# Side-chain recognition of the copper-sensing repressor CsoR by a minibinder

The target was the copper-sensing transcriptional repressor CsoR.

Target sequence: MTVHASHPDIIKRLKRAAGHLKSTIQMLEDEKACLDIAQQLHAVEKAITNAKRTLIHDHLDHCLEDALHADHTESDKTLSEFKEITKYLG

Starting binder sequence: DSPPVRYVTEMAETFVANGNFLAEWRPDLVPQLFKVLARMLRNDKDVKNVKLEERPEEMRYRVVAEVDGKRFKVEFKDGKATLEIKDN

Modelled complex:
Amino acid sequence: MTVHASHPDIIKRLKRAAGHLKSTIQMLEDEKACLDIAQQLHAVEKAITNAKRTLIHDHLDHCLEDALHADHTESDKTLSEFKEITKYLG
Amino acid sequence: DSPPVRYVTEMAETFVANGNFLAEWRPDLVPQLFKVLARMLRNDKDVKNVKLEERPEEMRYRVVAEVDGKRFKVEFKDGKATLEIKDN
Repeated sequence: MTVHASHPDIIKRLKRAAGHLKSTIQMLEDEKACLDIAQQLHAVEKAITNAKRTLIHDHLDHCLEDALHADHTESDKTLSEFKEITKYLG
Repeated sequence: DSPPVRYVTEMAETFVANGNFLAEWRPDLVPQLFKVLARMLRNDKDVKNVKLEERPEEMRYRVVAEVDGKRFKVEFKDGKATLEIKDN
């Protein structure tokens, strides 16, 4: 992977989300109220989505920088990279 | 459509998708996206009359190009990217 600067922050966010998810699973096992559990699941979902978006935008930033320095013989590679990114936009 | 038109259409659609992604949470990268598009089009032998227009204070960017009798316009305006294709 060519993007390294954001990985420690992304890892930290994902670890935090994983701990939060574990707590939410415990709430299900403890038969806590449905809407309280839903609120916690919603928060976990947002955290994971934000981590994914950070990863993708850092990759896109890197692809844009590389493409600004590419010559015309690399256009197919550049297009292919941007097409791959579209799979995860959402 | 001819192979050059199909290729440029795919490129334009791909850049529109990335532009709309960037509009949501990294709009500061939209200018670079449009510069890359213009550069790729200028480097394509089948593409003519490429023009990049930038109005940074309005967050408006536009690339126009001609391919095999068709005029392409990729535009970022009002927080979104769009594609328009017209016959010349």

All structures and effects on binding described here were computed, and none has been tested by experiment.

## 1. Variant Y7I

Computed against the starting design, which served as the first parent, Y7I was unfavorable for binding. Y7, in the binder's first helix, had formed a hydrogen bond with target D76 and rested against target L79. With isoleucine there, the binder could not be placed reliably on the target. Isoleucine is shorter than tyrosine and has no hydroxyl, so the loss of reach, hydrogen bonding or both may have been responsible.

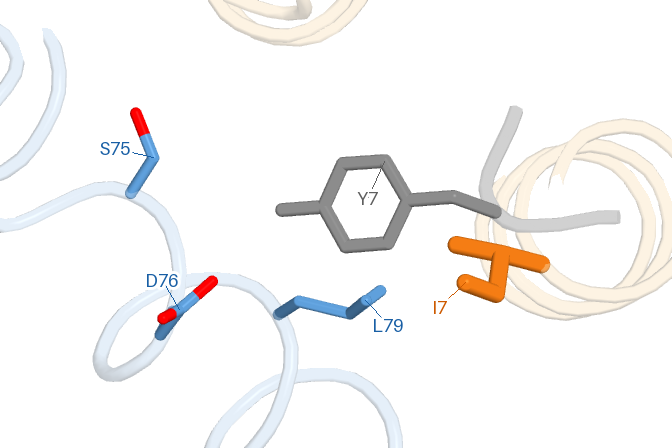
Y7I is shown with the old side chain in gray, the new one in orange, and target residues S75, D76 and L79 in blue. These views use one predicted model apiece and draw its polar contacts as dashes; the text goes by what most predictions agree on, which may be fewer bonds.

## 2. Variant R39S

With R39S included, the binder was predicted to track the parent closely. From the binder's second helix, R39 had donated hydrogen bonds to the backbone of target L68 and A70, whereas the much shorter serine made no lasting contact. Those bonds, as arginine formed them, apparently brought little net benefit. The substitution was not carried forward.

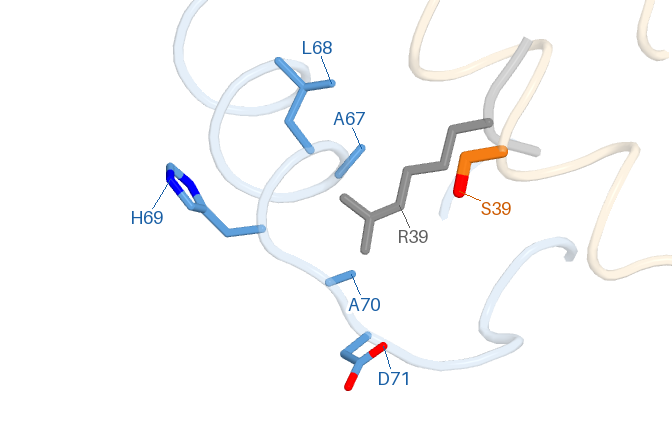
R39S is shown beside the target segment from A67 to D71.

## 3. Variant V36F

The binder carrying V36F underperformed the parent in predicted binding. V36, in the binder's second helix, had sat against target A67 and L68, and the phenylalanine variant had no well-defined bound arrangement. Since both side chains are nonpolar, size and shape were the likely difficulty: a rigid ring in place of a compact valine could hold the helices apart.

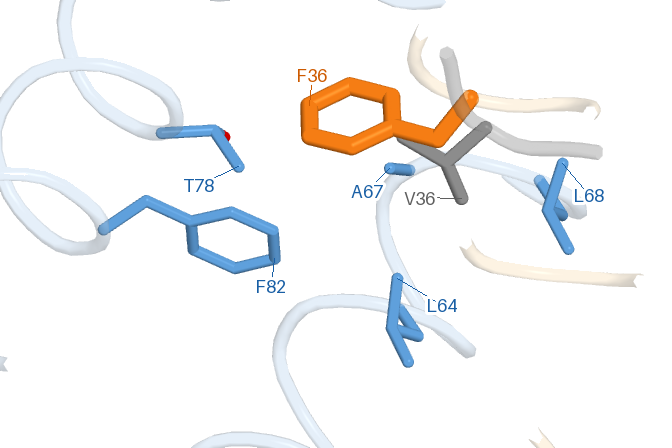
V36F is shown with target L64, A67, L68, T78 and F82.

## 4. Variant A17M

Once A17M was in the sequence, the expected affinity was essentially unchanged. A17, in the binder's first helix, had only grazed target T86 and L89, while methionine reached far enough to lie against T86. A peripheral contact of this kind may barely repay the cost of ordering a flexible side chain. Alanine was retained.

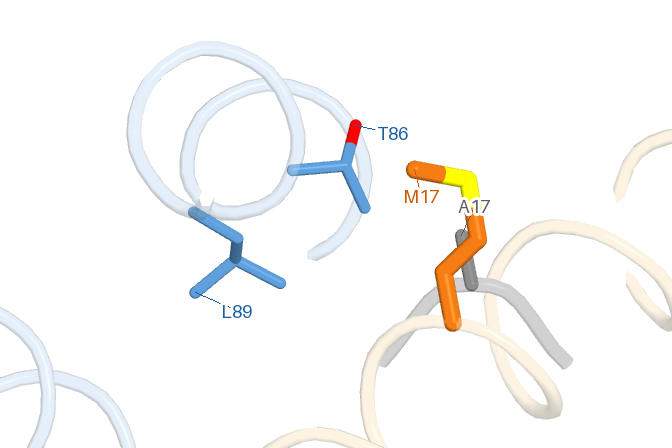
A17M is shown near target T86 and L89.

## 5. Variant F15N

The computed effect of F15N on binding was negative. In the parent, F15 of the first helix had met the aromatic ring of target F82. With asparagine in its place, no dependable model of the complex emerged. A small polar amide is a poor partner for a phenyl ring, which suggested that this position needed a hydrophobic side chain.

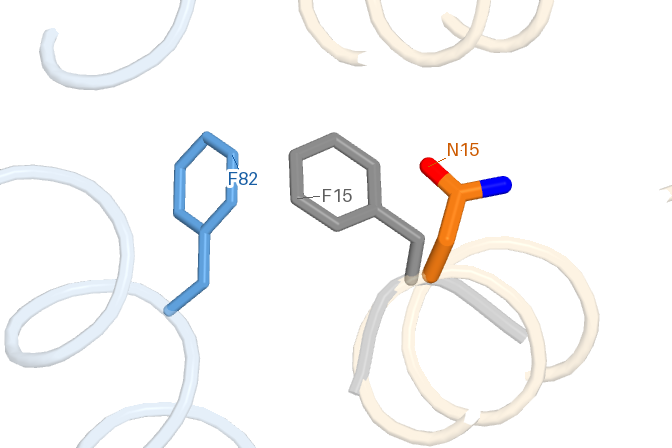
The F15N variant is laid onto the parent's pose, next to target F82.

## 6. Variant T14Y

With T14Y present, the binder was expected to fall short of the parent. T14, in the binder's first helix, had fitted among target L79, F82 and K83. The tyrosine variant's position on the target was uncertain, so its contacts could not be assigned. The helices probably approached too closely here to admit a large aromatic group.

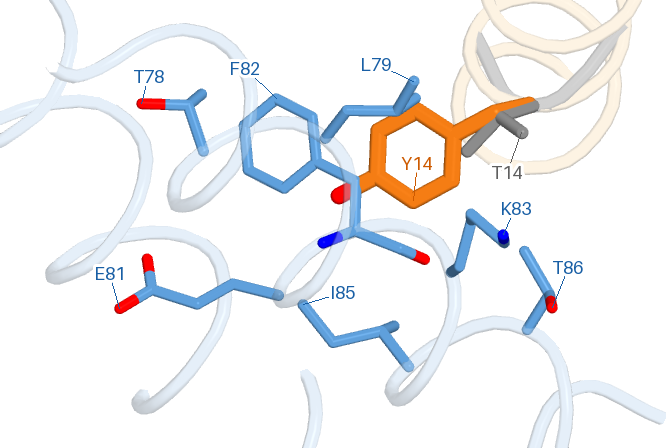
The T14Y variant is laid onto the parent's pose, among target residues including L79, F82, K83 and T86.

## 7. Variant V36Y

Carrying V36Y, the binder was predicted to bind less well than the parent. Valine's nonpolar contacts with target A67 and L68 gave way to a complex that could not be modeled with confidence. The resemblance to V36F pointed to aromatic bulk as the shared problem, one that an added hydroxyl did not relieve. The starting design remained the parent.

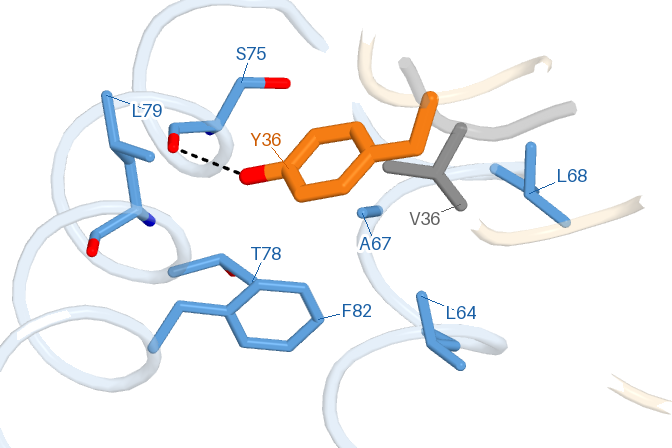
V36Y is shown with target L64, A67, L68, S75, T78, L79 and F82.

## 8. Variant N18I

Once N18I was introduced, predicted affinity was far higher. N18, in the binder's first helix, had made a hydrogen bond to the backbone of target F82. Isoleucine gave up that bond and instead nestled against target L60, F82 and T86.

These surroundings were largely nonpolar. An amide buried in such a place must shed its water, a cost that the backbone bond may not have recovered. Isoleucine, of broadly similar size, probably succeeded by covering hydrophobic surface without that penalty. The N18I variant became the parent.

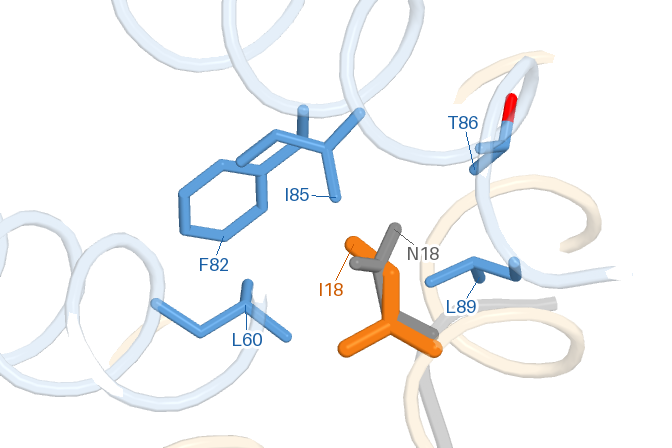
N18I is shown among target L60, F82, I85, T86 and L89.

## 9. Variant R39K

Computed against the new parent, R39K was favorable for binding. In that parent, R39 had touched target L68 and donated a hydrogen bond to the backbone of target A70. Lysine kept the L68 contact and bonded to the backbone of target A67, L68 and A70.

Here a target helix ended in a loop, and such helix ends expose backbone carbonyls that suit a positive group. Lysine's compact ammonium tip plausibly fitted them better than arginine's broad guanidinium, which would also explain why exchanging arginine for serine had cost so little. R39K was carried forward with N18I.

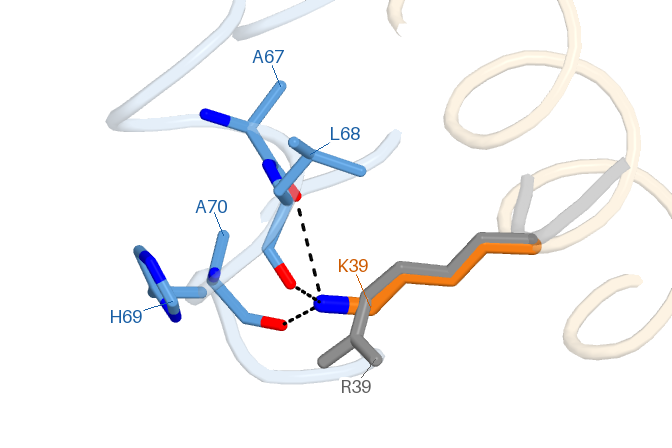
R39K is shown with target A67, L68, H69 and A70.

## 10. Variant W25G

With W25G included, the binder was predicted to outbind the parent. W25, in the loop between the binder's first and second helices, had leaned on target R53, whereas glycine only brushed target H57. The new interactions arose nearby: binder L22 met target L60, and binder E24 engaged target R53 through both a backbone hydrogen bond and a salt bridge.

Removing the large indole, or gaining glycine's backbone freedom, may have let the loop settle more favorably against the target. This variant could not separate the two explanations. W25G joined N18I and R39K in the parent.

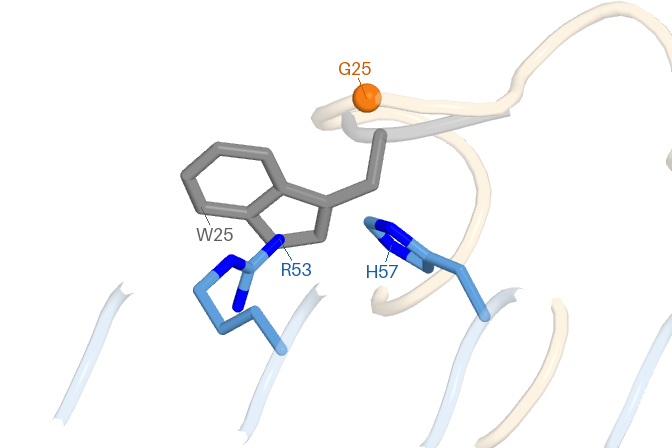
W25G is shown beside target R53 and H57.

## 11. Variant V36Y in the updated parent

This binder, carrying V36Y on the updated background, underperformed the parent in modeled binding. Binder V36 had contacted target L64, A67 and L68. Tyrosine kept L64 and A67, left L68, extended to target T78 and F82, and formed a hydrogen bond with the backbone of target S75.

Elsewhere, binder T14 parted from target L79, binder I18 from target T86, and binder K39 no longer lay against target L68. The ring seemed to win its own contacts by disturbing the fit of both binder helices, consistent with the earlier aromatic substitutions here. Valine was kept.

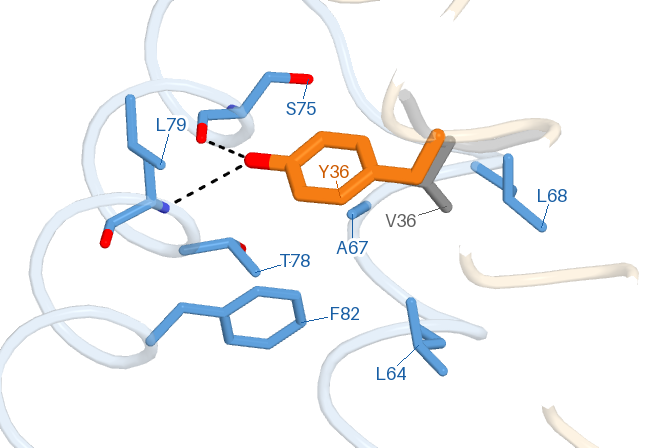
V36Y is shown among target residues including L64, A67, L68, S75, T78 and F82.

## 12. Variant T14A

After T14A was introduced, predicted affinity stayed about the same. Binder T14 had lain against target L79, F82 and K83, while alanine made only glancing contact with target K83 and T86. Binder E10 also lost its packing against K83. Taken with T14Y, this suggested that avoiding bulk at position 14 mattered more than threonine's particular contacts. The parent was unchanged.

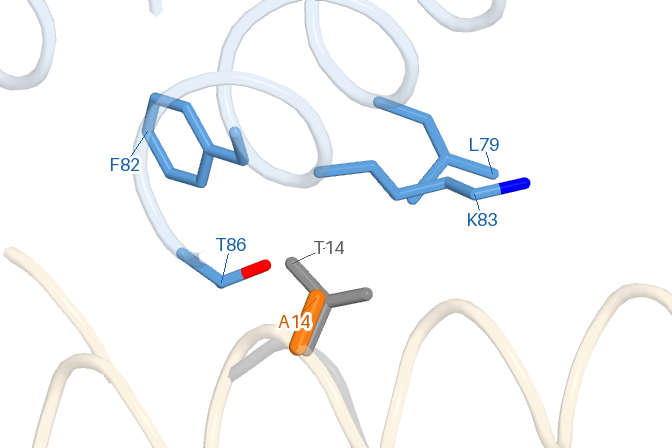
T14A is shown with target L79, F82, K83 and T86.

## 13. Variant E24Y

In the computed comparison with the parent, E24Y was neutral for binding. E24, in the binder's loop, had formed a salt bridge with target R53 and used its own backbone to hydrogen-bond with target R53 and H57. Tyrosine preserved the backbone bonds and lay against R53, while binder K39 lost its packing on target L68. The salt bridge was apparently either dispensable or offset by the ring contact. The substitution was not adopted.

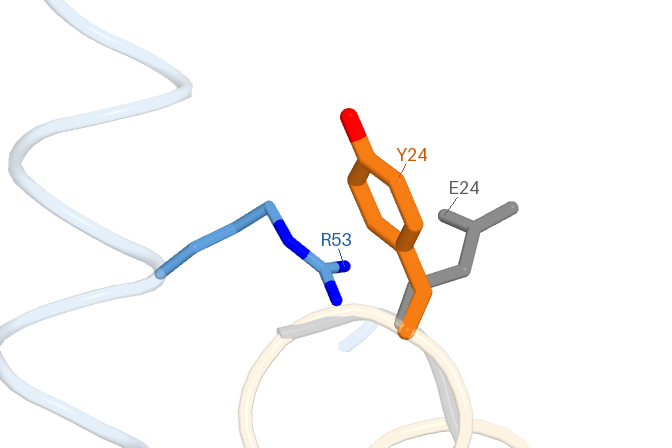
E24Y is shown next to target R53.

## 14. Variant E24R

With E24R in place, the binder was expected to bind about as well as the parent. Arginine replaced the salt bridge with a like charge near target R53, yet it rested against that residue and retained the backbone hydrogen bonds to target R53 and H57. Since acidic, aromatic and basic side chains fared alike, binder position 24 probably contributed mainly through its backbone. Glutamate was retained.

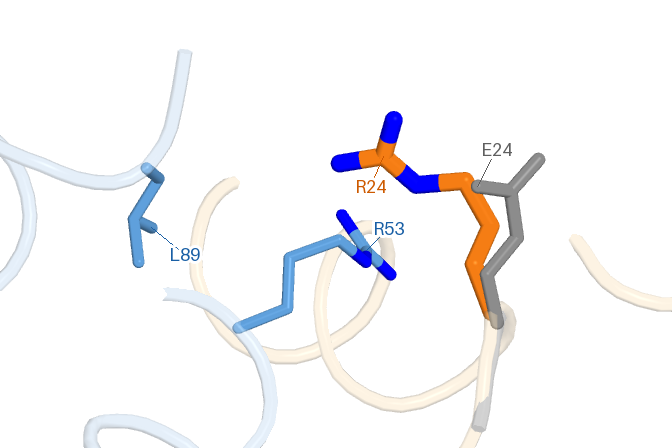
E24R is shown with target R53 and L89.

## 15. Variant F21L

The binder bearing F21L fell below the parent in predicted binding. F21, late in the binder's first helix, had spanned target R53, I56, H57, L60 and L89. Leucine still touched H57, L60 and L89 and made a backbone hydrogen bond to H57, but it no longer reached R53 or I56.

Binder I18 gained contact with target I85, while binder E24 lost its backbone bond to target R53. The broad phenyl ring probably both filled this site and helped position the neighboring loop, so hydrophobic character alone seemed insufficient. Phenylalanine stayed.

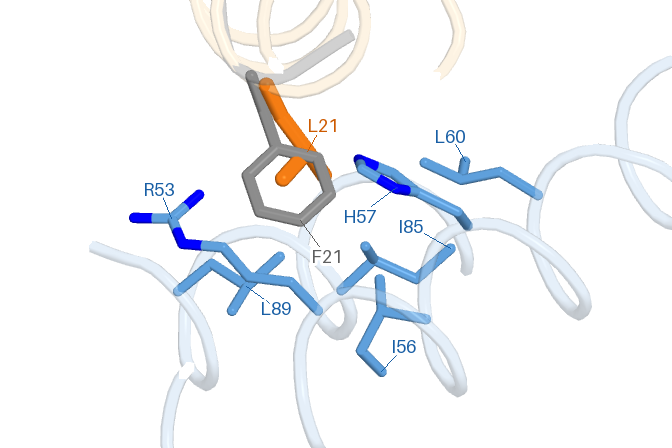
F21L is shown among target R53, I56, H57, L60, I85 and L89.

## 16. Variant F15L

Once F15L was in the sequence, computed affinity was about level with the parent's. Leucine maintained the contact with target F82. Binder V36 also came to touch F82, while binder M40 lost contact with target S75. Set beside F15N, which had been tried on an earlier parent, the result implied that position 15 needed nonpolar surface but not necessarily a ring. The substitution was not carried forward.

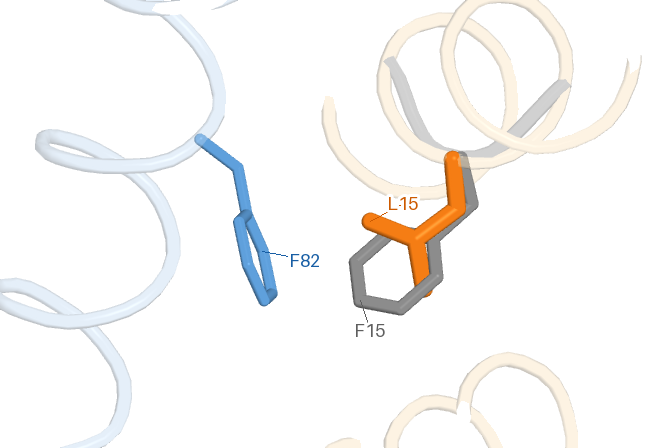
F15L is shown beside target F82.

## The resulting design and the preferences of CsoR

The best design overall was variant 10, which combined N18I, W25G and R39K. It was predicted to bind far better than the starting design, and its interface was modeled with confidence.

Final binder sequence: DSPPVRYVTEMAETFVAIGNFLAEGRPDLVPQLFKVLAKMLRNDKDVKNVKLEERPEEMRYRVVAEVDGKRFKVEFKDGKATLEIKDN

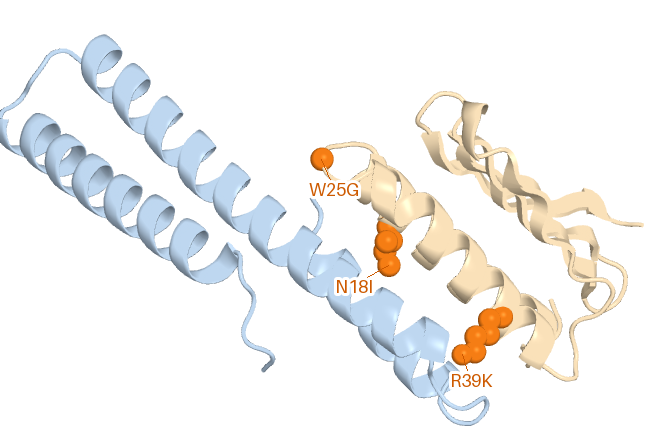
The whole final complex is shown with the target in pale blue, the binder in pale orange, and the side chains that differ from the start as orange spheres.

The predictions favored a binder whose helices laid closely fitted nonpolar side chains over target L60, L64, L68, L79 and F82. On the first helix, this meant isoleucine at position 18, the source of the largest predicted gain, along with phenylalanine at 21, a hydrophobic residue such as phenylalanine or leucine at 15, and a small residue at 14. Tyrosine was preferred to isoleucine at 7, where it reached target D76. On the second helix, compact valine was favored at 36, and lysine at 39, facing the target backbone from A67 to A70. Binder M11, L22, L29, L33 and M40 also lined the interface but were not varied.

In the binder's loop, the predictions preferred glycine to tryptophan at 25, with the backbone of residue 24 engaging target R53 and H57. The side chains tried at 17 and 24 made little difference. The changes to avoid, by these predictions, were aromatic bulk at 14 or 36, a polar amide at 15 or 18, and a smaller aliphatic residue in place of the ring at 7 or 21.